Target, a nuclear transport factor 2 family protein from Verrucomicrobiota: MDTNNTISLPAVVASFLGAANRFDAVAAAACFTSDATFRDNGREFIGTAAIERLMTESNEVRPHITVTSAKVDGTTAGIVGTVVGNFPESPVELDFEFQLQDGKISQLTVS

Starting nanobody: QVQLQESGGGLVQAGGSLRLSCAASGSISSLNSAGWYRQAPGKEREFVATILSDGDTYYADSVKGRFTISRDNAKNTVYLQMNSLKPEDTAVYYCAVEAPDDDGSDDITYYWGQGTQVTVSS

The two are predicted to dock like this:
């Protein structure tokens, strides 16, 4: 979708980013399928309970994600985000690759 | 739907100052975060500064100590005070804001301005 001054995201991705940016680990984890995988920095977290724990731990450094570009292709959404927060790598640009299933996230890879 | 209006760009000599403004209007209740990015010819867009809803600020290393981001929530406006400008600061500067959708959901949308040119002569 073209963006003159907005970036169009699938609804569940927008919900996940909103939840993440307000540090709501429960709402963020609810965006995933029950057996979803979240891959972050070579680590893998499977299922919503593990993802909720990951998000809870991540929130300690208060990360904030600004989407700078997005490409949506069927059930795949790739975004580039600038992440700031209380961690030494801030500000950092990361790639978020979402796979979607039935309106939920079945896989997320952050690299 | 949100519209962004950047202003304050222009031509300035090295060592000089400029203040950029970005006013948000339209169907907006509040800004979650706001920031500035810049793009020089032949280069990728790069992060400059962001200010979060709680007032926390973050800067690119290249501008720390010279640029200050601030916001006026009553006016839904974000500012970038740029001091001690250098020729390498020459770029189109883009305002970016994150705002919640006004449809009752907790979803967010990212909005970008059209950009304002800053040119720093040596």
């Amino acid at each position: 979708m073209d963006t003159n001054n907005t970036i169009s995201l699938p609804a569940v991705v927008a919900s996940f980013l909103g939840a993440a940016n307000r540090f709501d680990a429960v709402a963020a984890a609810a965006c995933f399928t029950s057996d979803a995988t979240f891959r972050d920095n070579g680590r893998e977290f499977i299922g919503t309970a593990a993802i909720e724990r990951l998000m809870t731990e991540s929130n300690e450094v208060r990360p904030h994600i600004t989407v700078t570009s997005a490409k949506v292709d069927g059930t795949t959404a790739g975004i580039v985000g600038t992440v700031v927060g209380n961690f030494p790598e801030s500000p950092v640009e990361l790639d978020f690759e979402f796979q979607l299933q039935d309106g939920k996230i079945s896989q997320l890879t952050v690299s | 739907q949100v519209q962004l209006q950047e202003s304050g760009g222009g031509l300035v000599q090295a060592g000089g100052s400029l203040r950029l403004s970005c006013a948000a209007s339209g169907s907006i209740s509040s800004l979650n975060s706001a920031g500035w990015y810049r793009q020089a010819p032949g280069k990728e867009r790069e992060f400059v500064a962001t200010i979060l809803s709680d007032g926390d600020t973050y800067y690119a290393d290249s501008v720390k100590g010279r640029f200050t981001i601030s916001r006026d929530n009553a006016k839904n406006t974000v500012y970038l005070q740029m001091n001690s400008l250098k020729p390498e600061d020459t770029a189109v500067y883009y305002c970016a804001v994150e705002a919640p959708d006004d449809d009752g959901s907790d979803d967010i949308t990212y909005y970008w301005g059209q950009g304002t040119q800053v040119t720093v002569s040596s």

The site spans the target's N-terminal segment, a helical stretch from Ala11 to Arg22, strands carrying His64 to Thr68, Thr82 and Val84, and adjoining loops. Numbering is sequential along each chain, not by an antibody scheme. All structures and binding effects here are computed predictions, not measurements. Each mutant is compared with the baseline, the best design so far.

## Position 33

What does Ser33→Asn do in the nanobody's CDR1? Predicted affinity falls. Serine hydrogen-bonds to and packs against target His64, which asparagine only grazes. The binder's Glu98 also loses its bond to His64, suggesting that the larger amide disturbs this polar cluster.

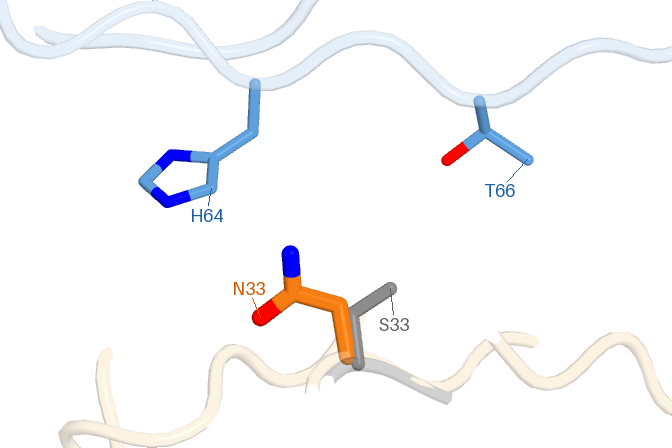
Ser33→Asn beside target His64 and Thr66, with the old side chain gray, the new one orange and the target blue. Here and below, any dashes link polar atoms that lie close in one sampled model; the text counts only contacts that most of the models share.

## Position 110

How does Tyr110→Leu in CDR3 fare? The predicted effect is negative. Tyrosine packs against target Leu9, Thr66 and Val67, pairs backbones with Ile7, and hydrogen-bonds to Asn21 and the Ile65 backbone. Leucine keeps only the Thr66 contact, probably being too small to span the site.

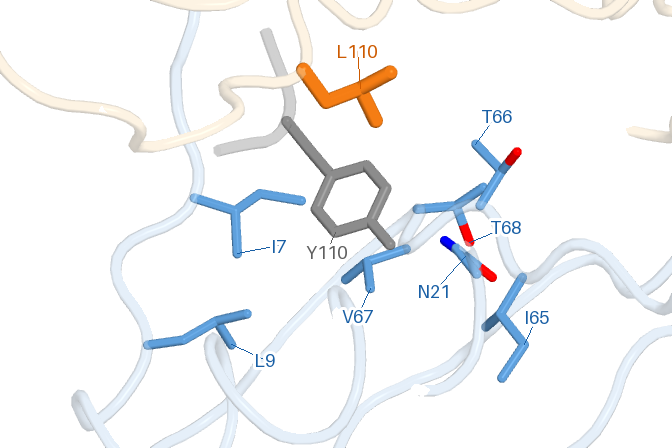
Tyr110→Leu among target Ile7, Leu9, Asn21 and Ile65 to Thr68.

## Positions 100 and 106

What follows from Pro100→Tyr with Asp106→Gly, both in CDR3? Predicted affinity rises, and this mutant becomes the baseline. Proline had no steady contact, whereas tyrosine lies against target Gly18 and hydrogen-bonds to its backbone. Gly106 gives up packing and a salt bridge with target Arg22 but keeps the backbone hydrogen bond. The binder's Ile108 also gains backbone pairing with target Ala14. Neither replacement can take sole credit.

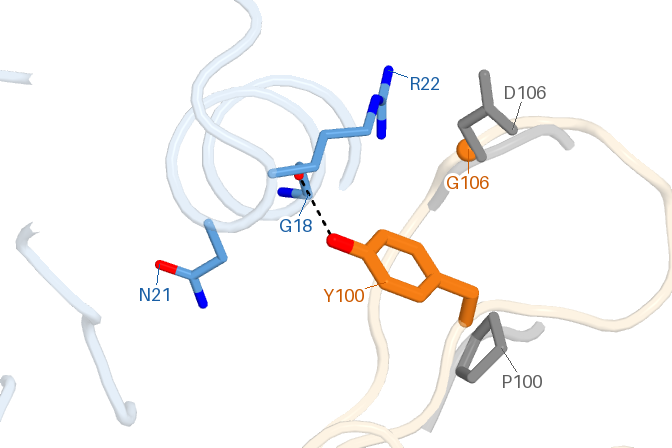
Pro100→Tyr and Asp106→Gly near target Gly18, Asn21 and Arg22.

## Positions 52 and 100

And Leu52→Thr in CDR2 together with Tyr100→Leu? Predicted affinity falls sharply. Threonine still packs against target His64, but Leu100 finds no lasting contact, and the binder's Ile108 lets go of target Ala14. Losing tyrosine's ring and hydroxyl is a plausible cause, though Thr52 may contribute.

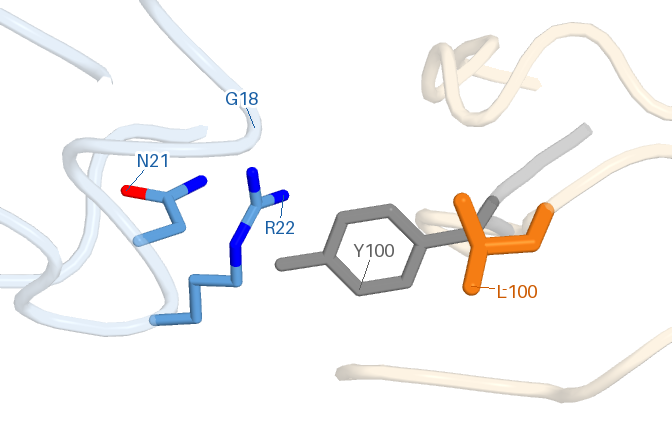
Tyr100→Leu near target Gly18, Asn21 and Arg22.

## Positions 58 and 108

What comes of pairing Tyr58→Val in CDR2 with Ile108→His in CDR3? The predicted effect is strongly negative. Valine retains target Val84 but no longer reaches Gly85. Histidine hydrogen-bonds to the target's Ala14 and Gly18 backbones, yet isoleucine's backbone pairing disappears and the binder's Tyr100 leaves Gly18. The new polar bonds apparently do not repay these losses.

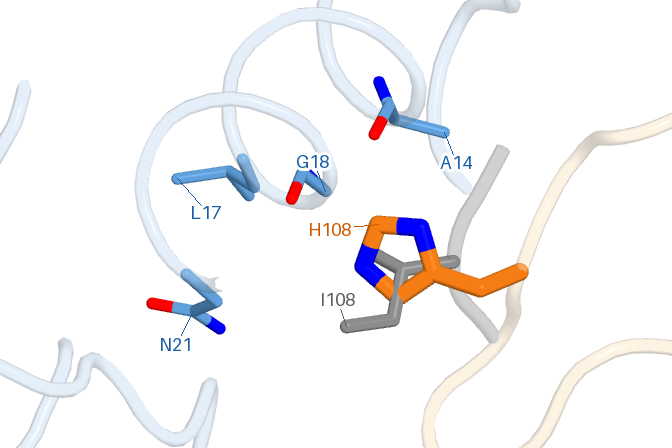
Ile108→His against target Ala14, Leu17, Gly18 and Asn21.

## Positions 33 and 100

How does the interface respond to Ser33→Arg and Tyr100→Arg? Predicted affinity drops steeply, and the complex cannot be modelled reliably. Serine had bonded to target His64, and tyrosine to the Gly18 backbone. Long, positive side chains may crowd the site or repel target Arg22, but that is conjecture.

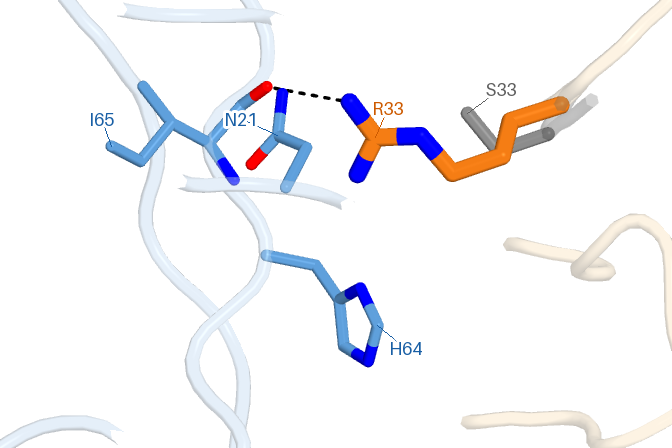
Ser33→Arg near target Asn21, His64 and Ile65.

## Positions 106 and 109

What about Gly106→Glu with Thr109→Gln in CDR3? The predicted effect is negative. Glutamate restores a salt bridge to target Arg22 but forfeits the backbone hydrogen bond, while glutamine loses threonine's faint contact with target Thr6. Backbone geometry may matter more than charge pairing here, although the two replacements cannot be separated.

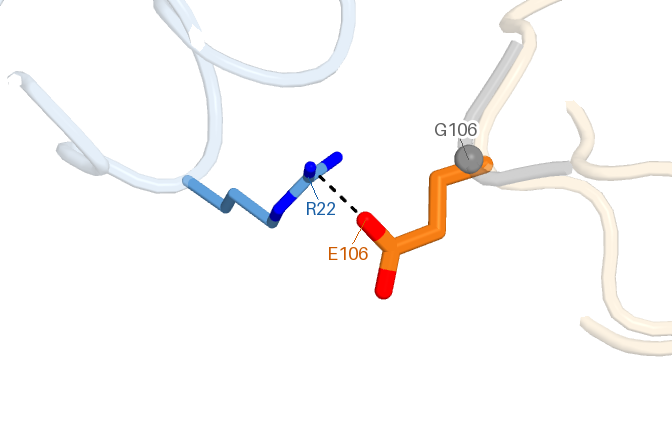
Gly106→Glu beside target Arg22.

## Positions 34 and 98

What happens with Ala34→Ser in CDR1 and Glu98→Thr in CDR3? Predicted affinity rises, so both join the baseline. Neither residue at 34 holds a target contact. Thr98 merely brushes target Thr66, abandoning glutamate's hydrogen bonds to Asn21 and His64, but the binder's Asn32 now bonds to both. Removing a bulky charge may let this neutral partner move in, with Ser34's share unknown.

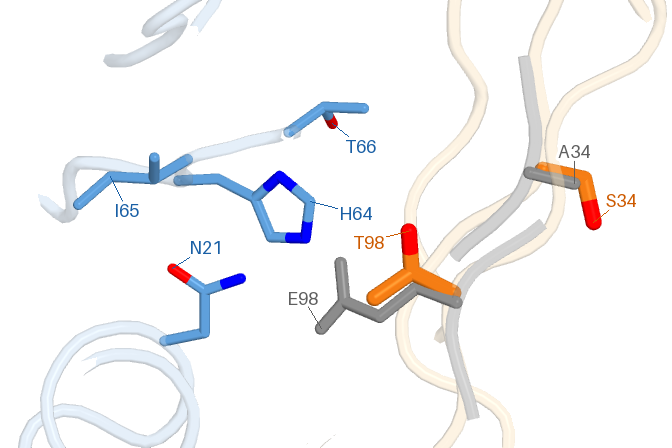
Glu98→Thr and Ala34→Ser near target Asn21 and His64 to Thr66.

## Position 110 again

What is the effect of Tyr110→Phe? It is predicted to be positive, and phenylalanine is carried forward. The hydrogen bond to the target's Ile65 backbone goes, but the ring still packs against Leu9, Leu17, Thr66 and Val67, and backbone pairing with Ile7 survives. The binder's Trp112 gains contacts with target Met1 and the Val67 backbone. This largely nonpolar site seems to want the ring without the cost of burying a hydroxyl.

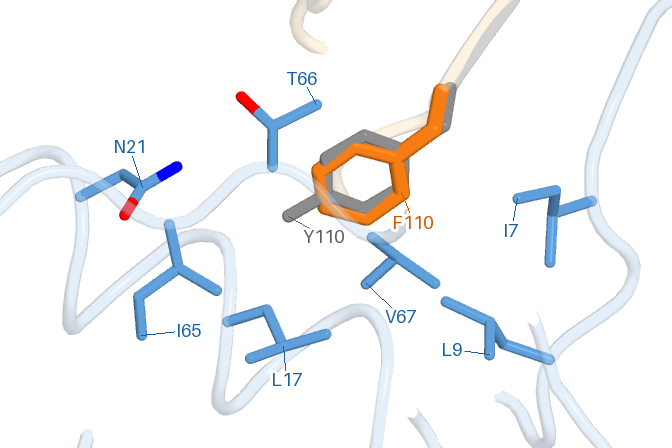
Tyr110→Phe among target Ile7, Leu9, Leu17 and Ile65 to Val67.

## Position 107

Does Asp107→Gly in CDR3 make a difference? Predicted affinity is essentially unchanged, and the baseline keeps aspartate. Packing against target Ala14 and Ser15 fades, and the Ser15 hydrogen bond is lost. The binder's Tyr100 picks up contacts with target Asn21 and Arg22, which may compensate.

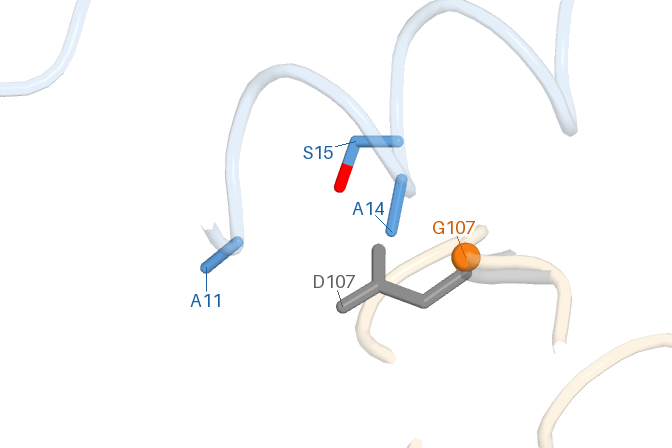
Asp107→Gly near target Ala11, Ala14 and Ser15.

## Position 100

What does Tyr100→Glu do on its own? Predicted affinity falls a long way. Tyrosine packs on target Gly18 and hydrogen-bonds to the Gly18 and Arg22 backbones, whereas glutamate hardly reaches Arg22 despite its opposite charge. Glycine leaves the helix backbone exposed, which probably suits a flat ring with a hydrogen-bond donor.

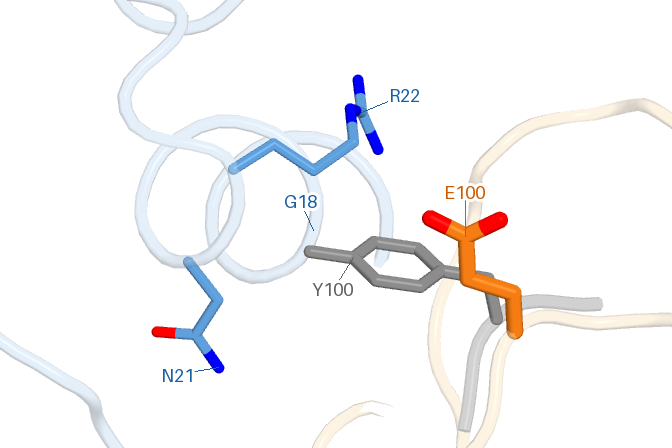
Tyr100→Glu near target Gly18, Asn21 and Arg22.

## Positions 52 and 111

How do Leu52→Asn and, in CDR3, Tyr111→Trp work together? Their predicted effect is heavily negative. Asparagine adds a hydrogen bond to target His64, and tryptophan still packs on Thr6. However, the binder's Thr109 loses target Thr6, and Trp112 loses Met1 and Val67. The larger ring may unsettle its neighbours, or His64 may prefer leucine's nonpolar surface.

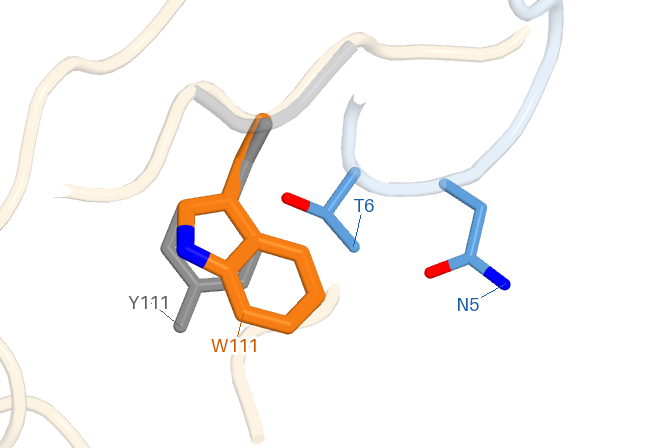
Tyr111→Trp beside target Asn5 and Thr6.

## Positions 32 and 100

Where do Asn32→Ser in CDR1 and Tyr100→Met lead? To a large fall in predicted affinity. Serine hydrogen-bonds to target His64 instead of Asn21, and methionine only skims Gly18, without tyrosine's backbone bonds. A flexible, nonpolar chain seems a poor substitute, though Ser32 may share the blame.

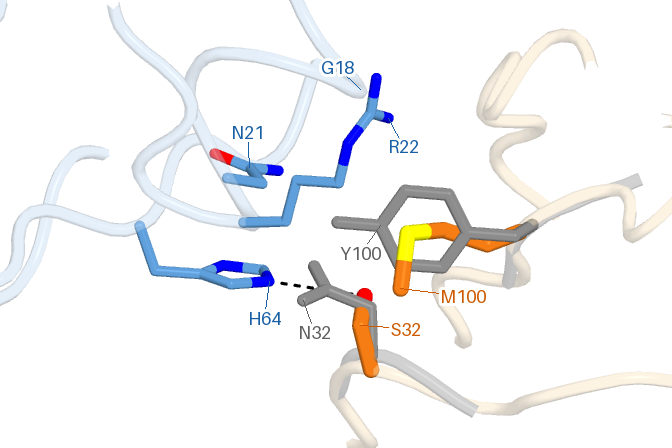
Tyr100→Met and Asn32→Ser near target Gly18, Asn21, Arg22 and His64.

## Positions 58 and 110

What if Tyr58→Phe accompanies Phe110→Leu? Predicted affinity falls markedly. Phe58 preserves the packing on target Val84 and Gly85. Leu110 loses backbone pairing with target Ile7 and trades Leu9, Leu17, Thr66 and Val67 for packing on Ile7 and Thr68, while the nanobody shifts position. Given leucine's earlier result, the missing ring is the likelier cause.

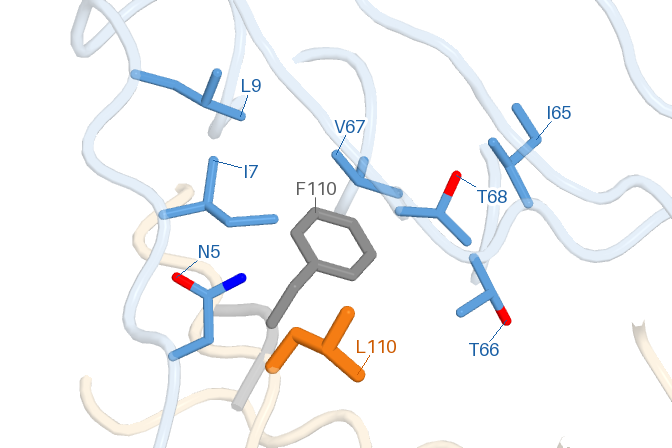
Phe110→Leu near target Ile7, Leu9 and Ile65 to Thr68.

## Position 111

How does Tyr111→Lys compare? The predicted effect is negative. Lysine keeps the packing on target Thr6 and adds a hydrogen bond, but the binder's Thr109 and Trp112 lose the same contacts as in the Trp111 mutant. Tyrosine may help hold this stretch against the target's N-terminal segment.

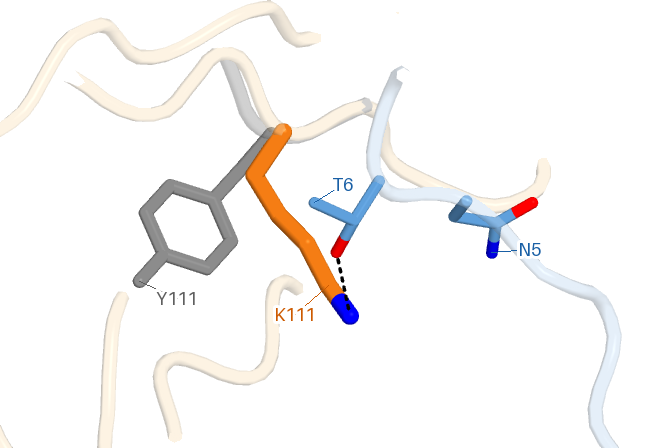
Tyr111→Lys beside target Asn5 and Thr6.

## Positions 108 and 109

What results from Ile108→Tyr plus Thr109→Ser? Predicted affinity falls substantially. Tyr108 still packs on target Leu17, Gly18 and Asn21 but loses backbone pairing with Ala14, and serine slips off Thr6. The binder's Tyr100 also stops packing on Gly18, as in the His108 mutant, hinting that a ring at 108 crowds it.

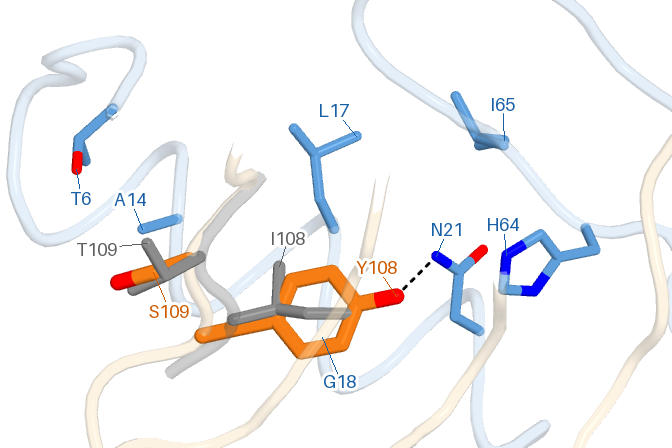
Ile108→Tyr and Thr109→Ser near target Thr6, Ala14, Leu17, Gly18 and Asn21.

## What the target wants

The best design carries Ala34→Ser, Glu98→Thr, Pro100→Tyr, Asp106→Gly and Tyr110→Phe. Its interface is confidently modelled, and its predicted affinity is far above the starting nanobody's.

Its sequence: QVQLQESGGGLVQAGGSLRLSCAASGSISSLNSSGWYRQAPGKEREFVATILSDGDTYYADSVKGRFTISRDNAKNTVYLQMNSLKPEDTAVYYCAVTAYDDDGSGDITFYWGQGTQVTVSS

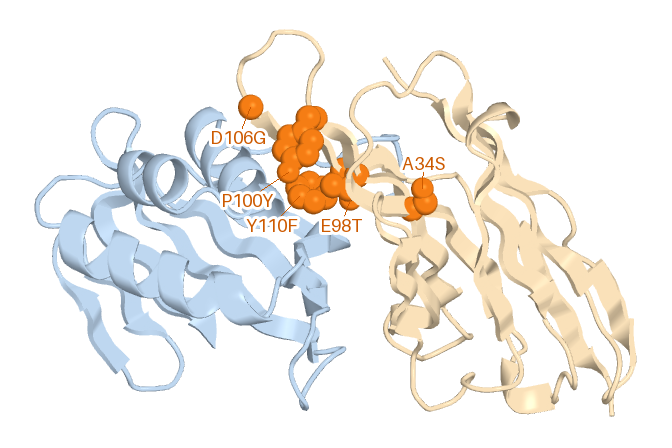
The final complex, with the target pale blue, the binder pale orange and the changed side chains as orange spheres.

The predictions favor an interface led by CDR3, with phenylalanine at 110 against target Leu9, Leu17, Thr66 and Val67, and tyrosine at 100 over Gly18. Tyrosine at 111 is preferred to lysine, and Phe110 and Trp112 pair backbones with the target's N-terminal segment. With less certainty, because they changed alongside other residues, the predictions favor aliphatic Ile108, small Gly106 and a short, neutral Thr98 that leaves target Asn21 to the binder's Asn32. Position 107 tolerates glycine.

Around this core, the binder's Tyr37, Phe47, Thr50 and Tyr58 cover the target's strands, Leu52 rests on His64, and Asp54 pairs with Arg62. The predictions argue against leucine at 110, glutamate or the other tested substitutes for Tyr100, enlarging Ser33 and, more tentatively, rings at 108. They also discourage adding a hydrogen bond or salt bridge at the expense of packing or backbone pairing.